Nanobody mutations against a Streptomyces umbrinus ANTAR domain-containing protein

The starting design is a 114-residue nanobody (VHH) that sits against a mostly helical surface of its target, an ANTAR domain-containing protein from Streptomyces umbrinus. All complexes described here are computed models, and the binding outcomes are predictions drawn from them, not measurements.

Target sequence: MPSREAQQLRRAMKSRPTIDMARGILMTACSCNPDDAWELLVAVSQNSNTKLHEVAEAVVATTTRQEPMPKKFQQHLATALAAGRRD

Starting nanobody sequence: QVQLVESGGGLVQVGGSLRLSCVVSGSVDNIGVMGWYRQAPGKRREMVADIYQLGVEVYAGSVKGRFTISRDNAKKTSYLQMNNVKPEDTGVYYCRLKSNRDYWGQGTQVTVSS

Modelled complex:
């Protein structure tokens, strides 16, 4: 049996790739830094009451399967982008 | 070198329509945001509209419902369709492009006459 530490590391590694890919896509699509991309994902997740991983999967799908983001995610993303543009 | 050239400005009557264009020449790695800003005499430059790669559009409250931004990535061009224009829309309109850095056009004058 792998150690408890090894098991915890494997779980963290499994949950991270989709979120990291989504952050990269947003960095490019919105010309923003990694922290900004994270805040955008969190804002969409919170405001749409959708798990962060599911939001990230939708973002990744725009690239991997060329699927448009759900309109509710687009609307929340627009709101978050507008809020970040204070003056 | 990267250059942004605005066109389509001019005189337009209140309630009328005008379409601005911004063509990007030169090599730009990634155009994440294309946008339009404006500046009236004696006022600060303000955002009018931005459009992002994923198709997300952001508008200033004063133009929402009247103006529409779009982009044609194949032509490296953004458009601002101005409908139902008002005297307060008068000003110099600047194209903005955001990639690894900000690029600005030289501006095009829009004058709304009553």
């Amino acid at each position: 049996m792998p150690s408890r530490e090894a098991q915890q590391l494997r779980r963290a590694m499994k949950s991270r790739p989709t979120i990291d890919m989504a952050r990269g896509i947003l960095m490019t699509a919105c010309s923003c830094n990694p922290d900004d991309a994270w805040e955008l994902l969190v804002a969409v997740s919170q405001n749409s009451n959708t798990k962060l991983h599911e939001v990230a999967e939708a973002v990744v799908a725009t690239t991997t399967r060329q699927e448009p983001m759900p309109k509710k995610f687009q609307q929340h993303l627009a709101t978050a982008l507008a809020a970040g543009r204070r003056d | 070198q990267v250059q942004l050239v605005e066109s389509g400005g001019g005189l337009v009557q209140v309630g009328g329509s005008l379409r601005l264009s911004c063509v990007v020449s030169g090599s730009v790695d990634n155009i994440g945001v294309m946008g339009w800003y404006r500046q009236a005499p004696g006022k600060r430059r303000e955002m009018v509209a931005d459009i992002y790669q994923l198709g997300v559009e952001v508008y200033a409250g004063s133009v929402k419902g009247r103006f529409t931004i779009s982009r044609d990535n194949a032509k490296k061009t953004s458009y601002l369709q101005m409908n139902n224009v008002k005297p307060e829309d008068t000003g110099v309109y600047y194209c903005r492009l955001k990639s690894n850095r900000d690029y600005w056009g030289q501006g095009t004058q829009v004058t709304v006459s009553s």

Residues are numbered sequentially along each chain, with no antibody numbering scheme. CDR2 supplies much of the interface. Its Tyr52 lies against target Cys30 and Leu81, Gln53 makes a backbone-to-backbone hydrogen bond with target Ala29, and Leu54 touches target Ala29 and Thr62. Binder Val56 and Val58 rest on the target helix bearing Leu77, Ala78 and Ala82. The target's Arg85, in a loop, forms a salt bridge with binder Asp50 and contacts framework Met47.

From CDR1, Asn30 hydrogen-bonds to the backbone of target Thr28, and Val33 meets target Cys30. From CDR3, the backbone of Lys98 bonds to the target's loop residue Ser31. Each step mutates the best nanobody so far, called the parent, and is compared with it.

Step 1. p.Tyr52Ile, in CDR2, is predicted to strengthen binding greatly. The isoleucine keeps the tyrosine's contacts with target Cys30 and Leu81 and adds Ala29. Elsewhere, binder Asn30 gains a hydrogen bond to target Ser31, Leu54 reaches target Ile25, and Val58 reaches target Leu81. A compact aliphatic side chain probably fits this nonpolar patch better than a long ring, letting its neighbours settle in. This variant becomes the parent.

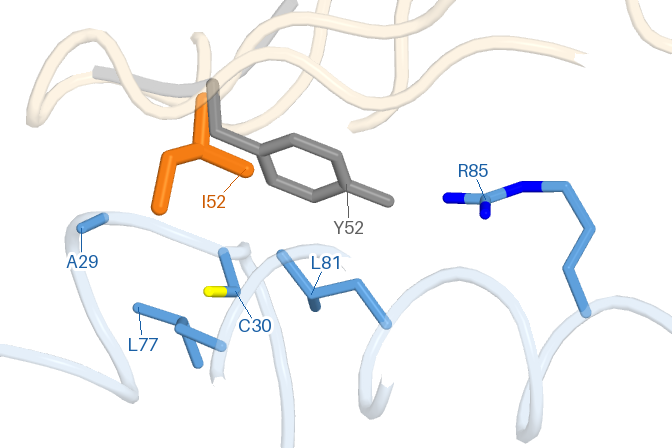
Binder p.Tyr52Ile beside target Ala29, Cys30 and Leu81, with the old side chain gray, the new one orange and target residues blue. Each close-up shows one of several predicted models, with close polar atoms joined by dashes; the text counts only contacts that most of the models share.

Step 2. p.Asn30Leu, in CDR1, is predicted to be highly damaging. The asparagine lies against target Thr28 and hydrogen-bonds to its backbone and to Ser31, whereas leucine has no polar group and makes no lasting contact. Binder Gly32 also loses its backbone bond to target Ser31, and Leu54 leaves target Ile25. The amide appears to anchor this part of the loop.

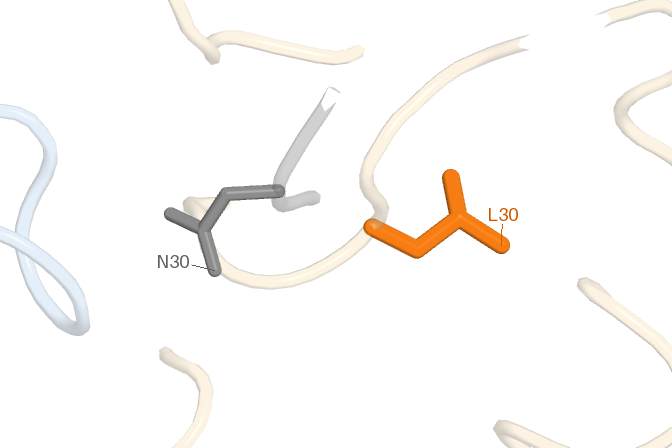
Binder p.Asn30Leu, with the old binder overlaid on the new pose and no target residue near enough to draw.

Step 3. With p.Gln53Tyr, in CDR2, the design underperforms badly in silico. Tyrosine retains the backbone bond and contact with target Ala29 but gives up the glutamine's contact with Thr28. In CDR1, Asn30 loses its hydrogen bonds to target Thr28 and Ser31, and Gly32 its bond to Ser31. The ring may disturb how the adjacent loop sits.

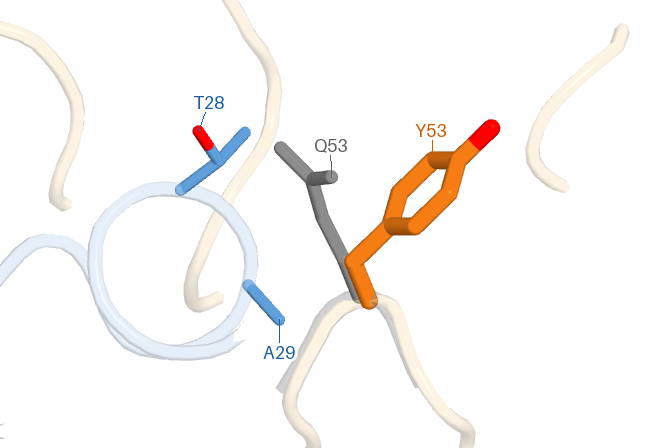
Binder p.Gln53Tyr next to target Thr28 and Ala29.

Step 4. p.Val58Leu, in CDR2, is predicted to impair binding severely. Valine and leucine touch the same target residues, Ala78, Leu81 and Ala82, so the contacts do not explain the result. One possibility is that the longer side chain fits less comfortably against this helix.

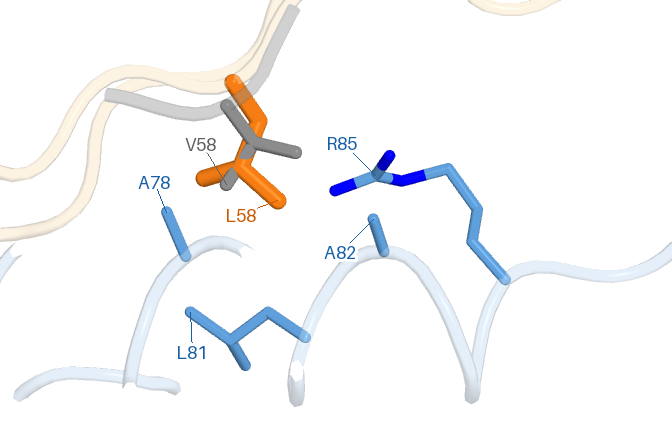
Binder p.Val58Leu with target Ala78, Leu81, Ala82 and Arg85.

Step 5. p.Glu57Leu, in CDR2, is predicted to weaken binding sharply. The glutamate only grazes target Ala78, yet the leucine variant cannot be placed reliably on the target. So faint a contact does not account for this. The charged side chain may matter indirectly, perhaps by suiting an exposed position between binder Val56 and Val58.

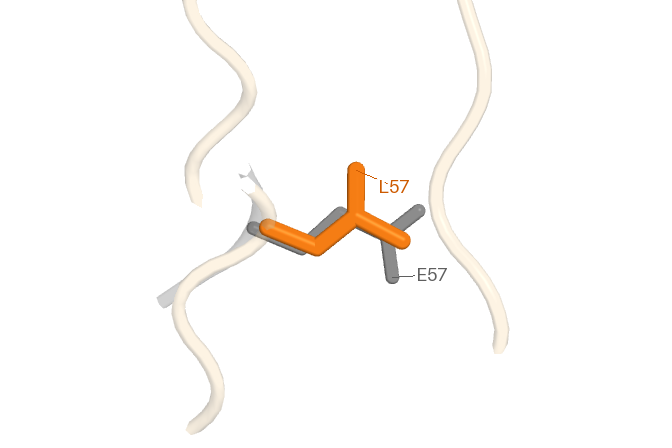
Binder p.Glu57Leu, with no target residue within drawing range.

Step 6. p.Asn30Tyr underperforms the parent in silico. Tyrosine still leans on target Thr28 but makes none of the asparagine's hydrogen bonds. Binder Gly32 loses its bond to target Ser31, and Asp50 packs less closely with target Arg85. Binder Arg96 is no longer near the like-charged Arg85, but any relief is evidently insufficient. The retained Thr28 contact may be why tyrosine costs less than leucine here.

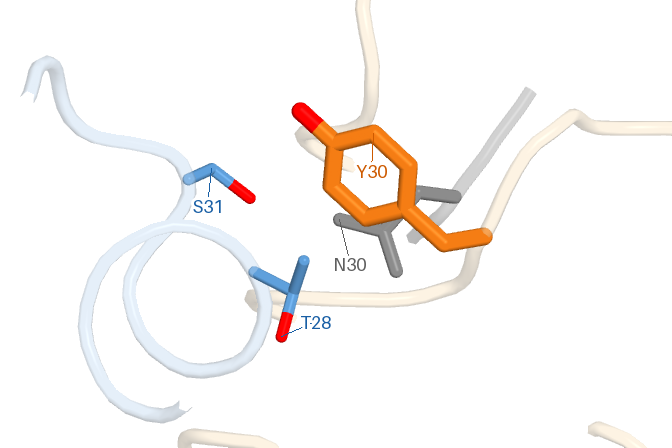
Binder p.Asn30Tyr near target Thr28 and Ser31.

Step 7. p.Leu54Thr, in CDR2, is predicted to be very damaging. Leucine covers target Ile25 and Ala29, while the threonine variant yields no dependable model of the complex. Threonine is shorter and carries a hydroxyl, so it plausibly offers too little nonpolar surface for this site.

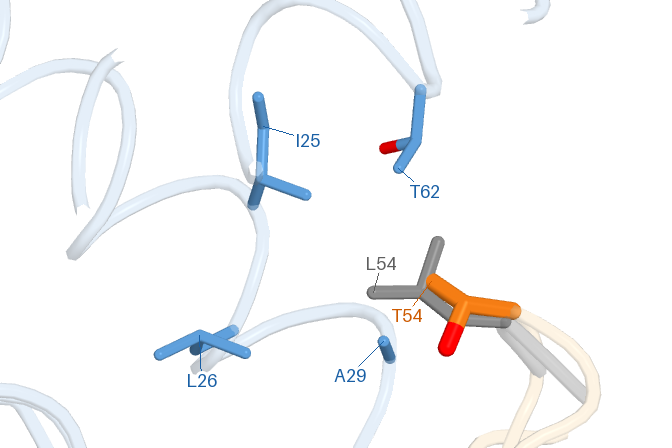
Binder p.Leu54Thr among target Ile25, Leu26, Ala29 and Thr62.

Step 8. For p.Gln53Trp, the prediction is much weaker binding. Glutamine fits against target Thr28 and Ala29, but with tryptophan the nanobody's placement is uncertain and no new contacts can be trusted. Together with the tyrosine result, this suggests that a bulky ring is a poor substitute for the flexible, polar side chain.

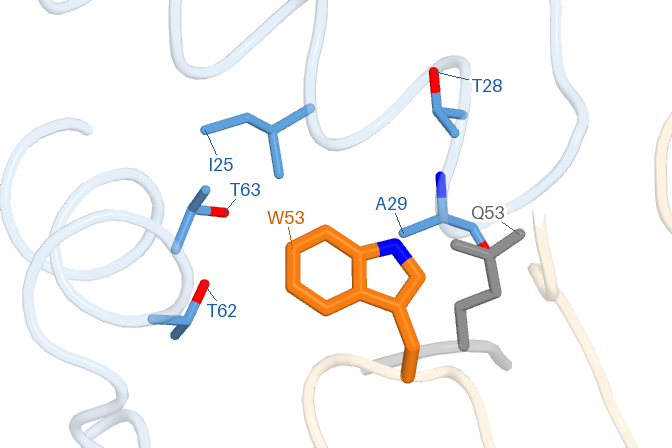
Binder p.Gln53Trp with target Ile25, Thr28, Ala29, Thr62 and Thr63.

Step 9. p.Ile52Phe falls far short of the parent in silico. Isoleucine nestles against target Ala29, Cys30 and Leu81, whereas the phenylalanine variant has no convincing bound arrangement. Phenylalanine is essentially the original tyrosine without its hydroxyl, so the ring itself is the likely drawback of both. Hydrophobicity alone does not seem to be enough.

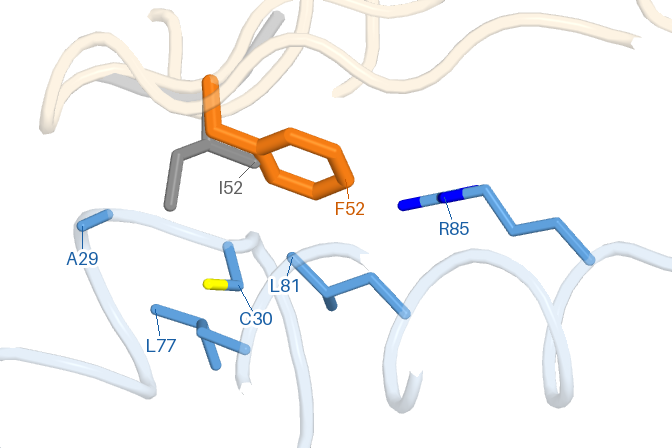
Binder p.Ile52Phe facing target Ala29, Cys30, Leu77 and Leu81.

Step 10. p.Lys98Trp, in CDR3, is predicted to impair binding heavily. Tryptophan touches target Thr28 as well as Ser31, and binder Leu54 picks up target Thr62. However, the backbone bond from position 98 to target Ser31 disappears, as do the hydrogen bonds of binder Asn30 and Gly32. The added packing appears to be a poor exchange for this polar network.

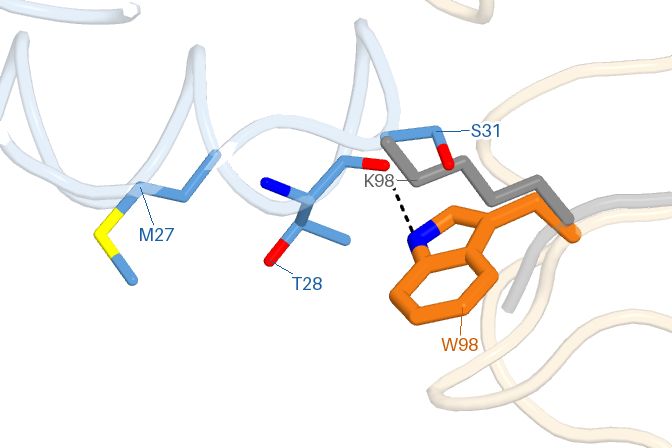
Binder p.Lys98Trp near target Met27, Thr28 and Ser31, with the old binder overlaid on the new pose.

Step 11. p.Asp50Asn, in CDR2, is predicted to weaken binding substantially. Aspartate forms a salt bridge with target Arg85, while asparagine, similar in size but neutral, holds no consistent contact. Binder Arg96 also ceases to sit near that arginine, without rescuing the design. Because the shape hardly changes, the negative charge is most likely what matters.

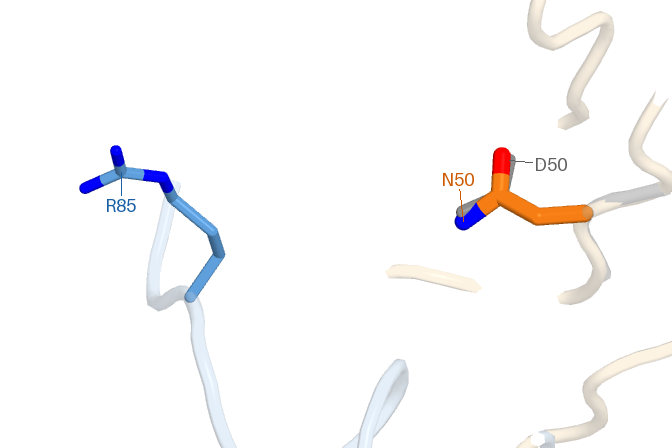
Binder p.Asp50Asn opposite target Arg85.

Step 12. p.Gly32Asn, in CDR1, underperforms by a wide margin in silico. Glycine's backbone bond to target Ser31 is replaced by contacts with Thr28 and Ser31 and a hydrogen bond to the Thr28 backbone. Binder Asn30 loses its own bonds to those residues, so the new amide seems to displace an existing partner. Binder Arg96 again parts from target Arg85.

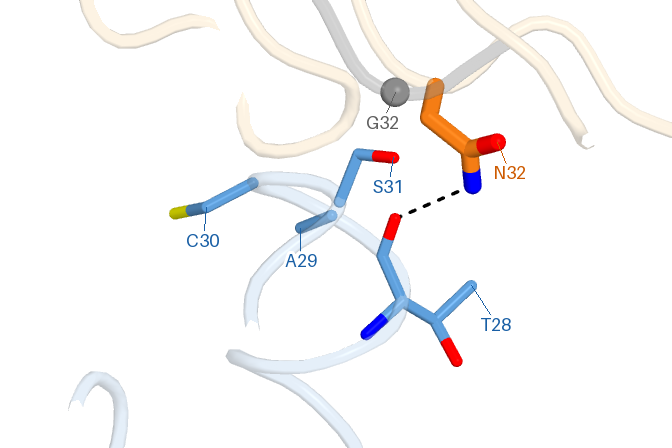
Binder p.Gly32Asn alongside target Thr28, Ala29, Cys30 and Ser31.

Step 13. p.Lys98Leu is predicted to be damaging. Leucine preserves both the backbone bond and the packing at target Ser31, but binder Asn30 loses its bond to that serine. The penalty is smaller than with tryptophan, consistent with more of the network surviving. Lysine may simply suit these polar surroundings better than either hydrophobic residue.

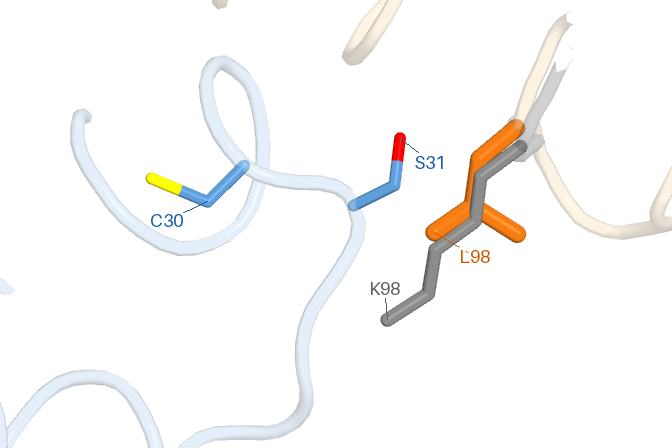
Binder p.Lys98Leu beside target Cys30 and Ser31.

Step 14. With p.Gly32Ala, binding is predicted to weaken. Alanine touches target Cys30 and Ser31, and binder Ser99 takes up a backbone bond to Ser31 as position 32 loses its own. Also lost are the Asn30 bond to target Ser31, the Gln53 backbone bond to target Ala29, and Asp50's close packing with target Arg85. Even a methyl group seems enough to shift the fit.

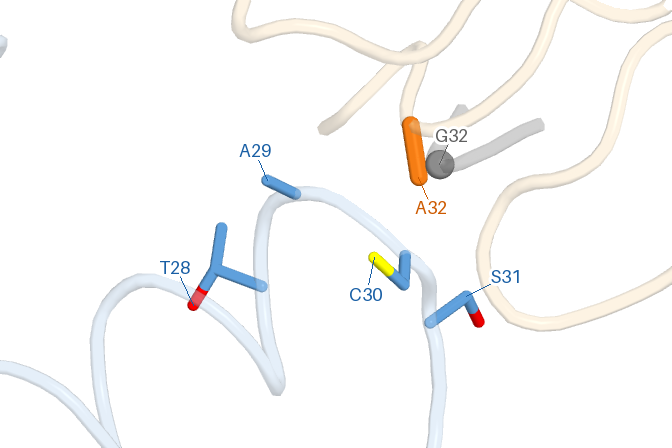
Binder p.Gly32Ala with target Thr28, Ala29, Cys30 and Ser31.

Step 15. p.Leu54Ile is predicted to improve binding. The side chain stays on target Ala29 and trades Ile25 for Thr62, while binder Gly32 loses its backbone bond to target Ser31. These exchanges do not clearly explain the gain, though isoleucine may match the surface better while keeping leucine's nonpolar bulk. Branching near the backbone cannot be the whole reason, since threonine shares it. The parent now carries p.Tyr52Ile + p.Leu54Ile.

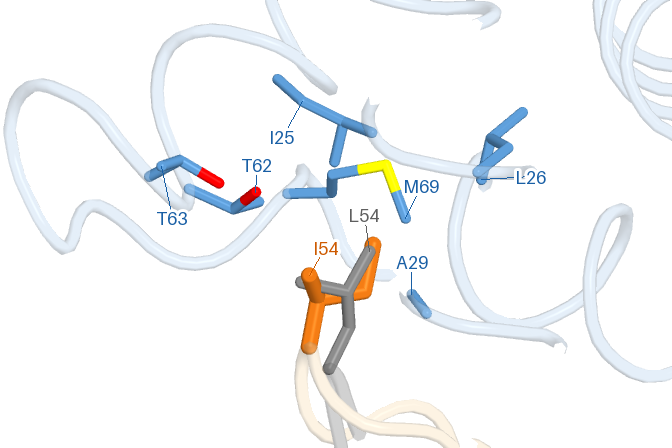
Binder p.Leu54Ile among target Ile25, Leu26, Ala29, Thr62, Thr63 and Met69.

Step 16. p.Gly32Asn, now made in the Ile54 parent, is predicted to be severely damaging. Glycine here only brushes target Thr28, Ala29 and Ser31. Asparagine contacts Thr28 and bonds to its backbone, but binder Asn30 again loses its hydrogen bonds, and Gln53 loses its bond to target Ala29. Glycine's value thus seems to lie in leaving room for its neighbours.

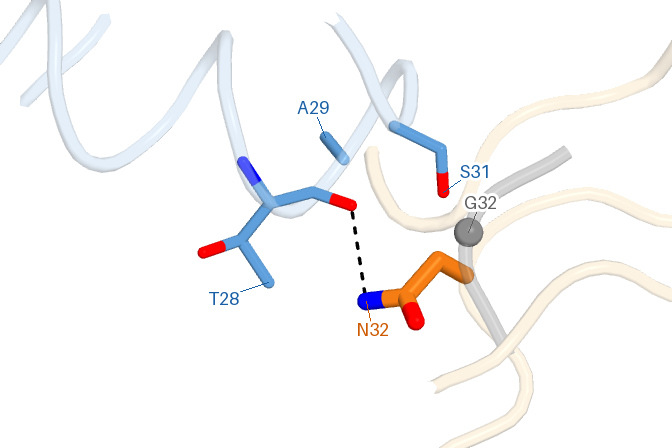
Binder p.Gly32Asn near target Thr28, Ala29 and Ser31.

Step 17. p.Gln53Ile underperforms the parent drastically in silico. Glutamine contacts target Ala29 and pairs with its backbone, whereas the isoleucine variant's position on the target is unresolved. Ring size therefore cannot be the only issue at this site. Every replacement tried is more hydrophobic than glutamine and lacks its amide, suggesting a preference for a polar, flexible residue.

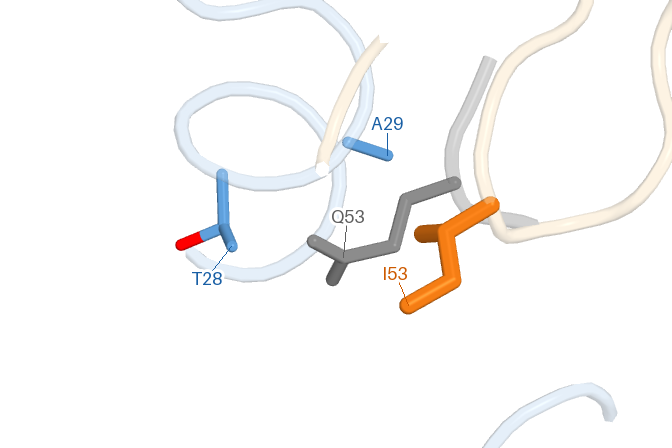
Binder p.Gln53Ile next to target Thr28 and Ala29.

Step 18. p.Ile54Lys is predicted to impair binding greatly. Isoleucine rests on target Ala29 and Thr62, and the lysine variant gives no trustworthy complex. Placing a charge in this largely nonpolar site is probably costly. Like the threonine result, this points to a need for a wholly hydrophobic side chain.

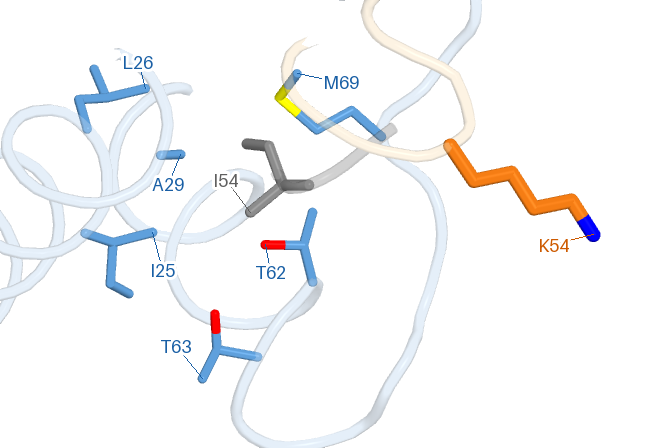
Binder p.Ile54Lys with target Ile25, Ala29, Thr62 and Met69, the variant overlaid on the earlier design's pose.

Step 19. p.Val33Thr, in CDR1, is predicted to weaken binding. Valine packs against target Cys30, but threonine only skims Ala29 and Cys30, and binder Lys98 loses its backbone bond to target Ser31. The two side chains have nearly the same shape, so swapping a methyl for a hydroxyl probably spoils a small hydrophobic contact.

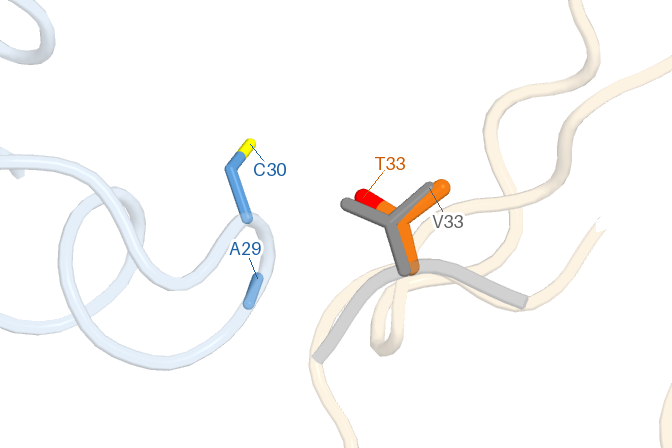
Binder p.Val33Thr by target Ala29 and Cys30.

The best design overall is p.Tyr52Ile + p.Leu54Ile. It far outperforms the starting design in silico, and its interface is modelled with confidence.

Final nanobody sequence: QVQLVESGGGLVQVGGSLRLSCVVSGSVDNIGVMGWYRQAPGKRREMVADIIQIGVEVYAGSVKGRFTISRDNAKKTSYLQMNNVKPEDTGVYYCRLKSNRDYWGQGTQVTVSS

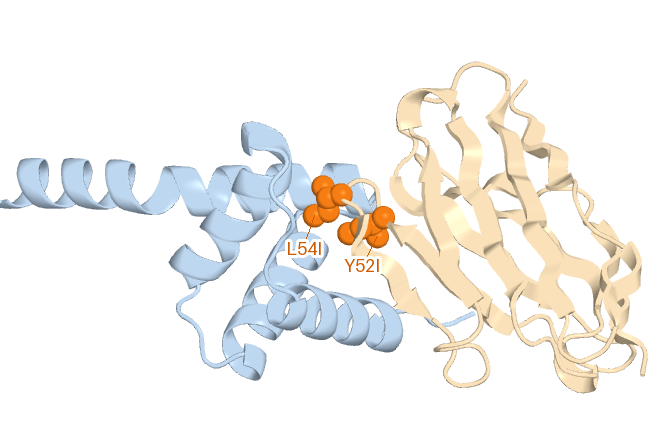
The final complex, with the target pale blue, the binder pale orange and the side chains that differ from the start shown as orange spheres.

Against this target, the predictions favor a closely fitted aliphatic centre bordered by specific polar contacts. The centre is binder Ile52 on target Ala29, Cys30 and Leu81, with Ile54 on target Ala29 and Thr62 and Val33 on target Cys30. Binder Val56 and Val58 extend it along the target helix from Gln74 to Ala82, although position 56 is never varied.

At the borders, the predictions favor a negative charge at binder position 50 for target Arg85, and asparagine at 30 to bond with the target's Thr28 backbone and Ser31. They also favor keeping Gln53 and Lys98, whose backbones bond to target Ala29 and Ser31 respectively, along with Gly32 and Glu57, which hardly touch the target.

The changes to avoid, on these predictions, are aromatic rings at binder position 52, polar or charged groups at 33 and 54, a longer side chain at 58, and any added bulk at 32. Hydrophobic replacements at 30, 53, 57 and 98 are also disfavored, as is any new contact that comes at the cost of Asn30's hydrogen bonds.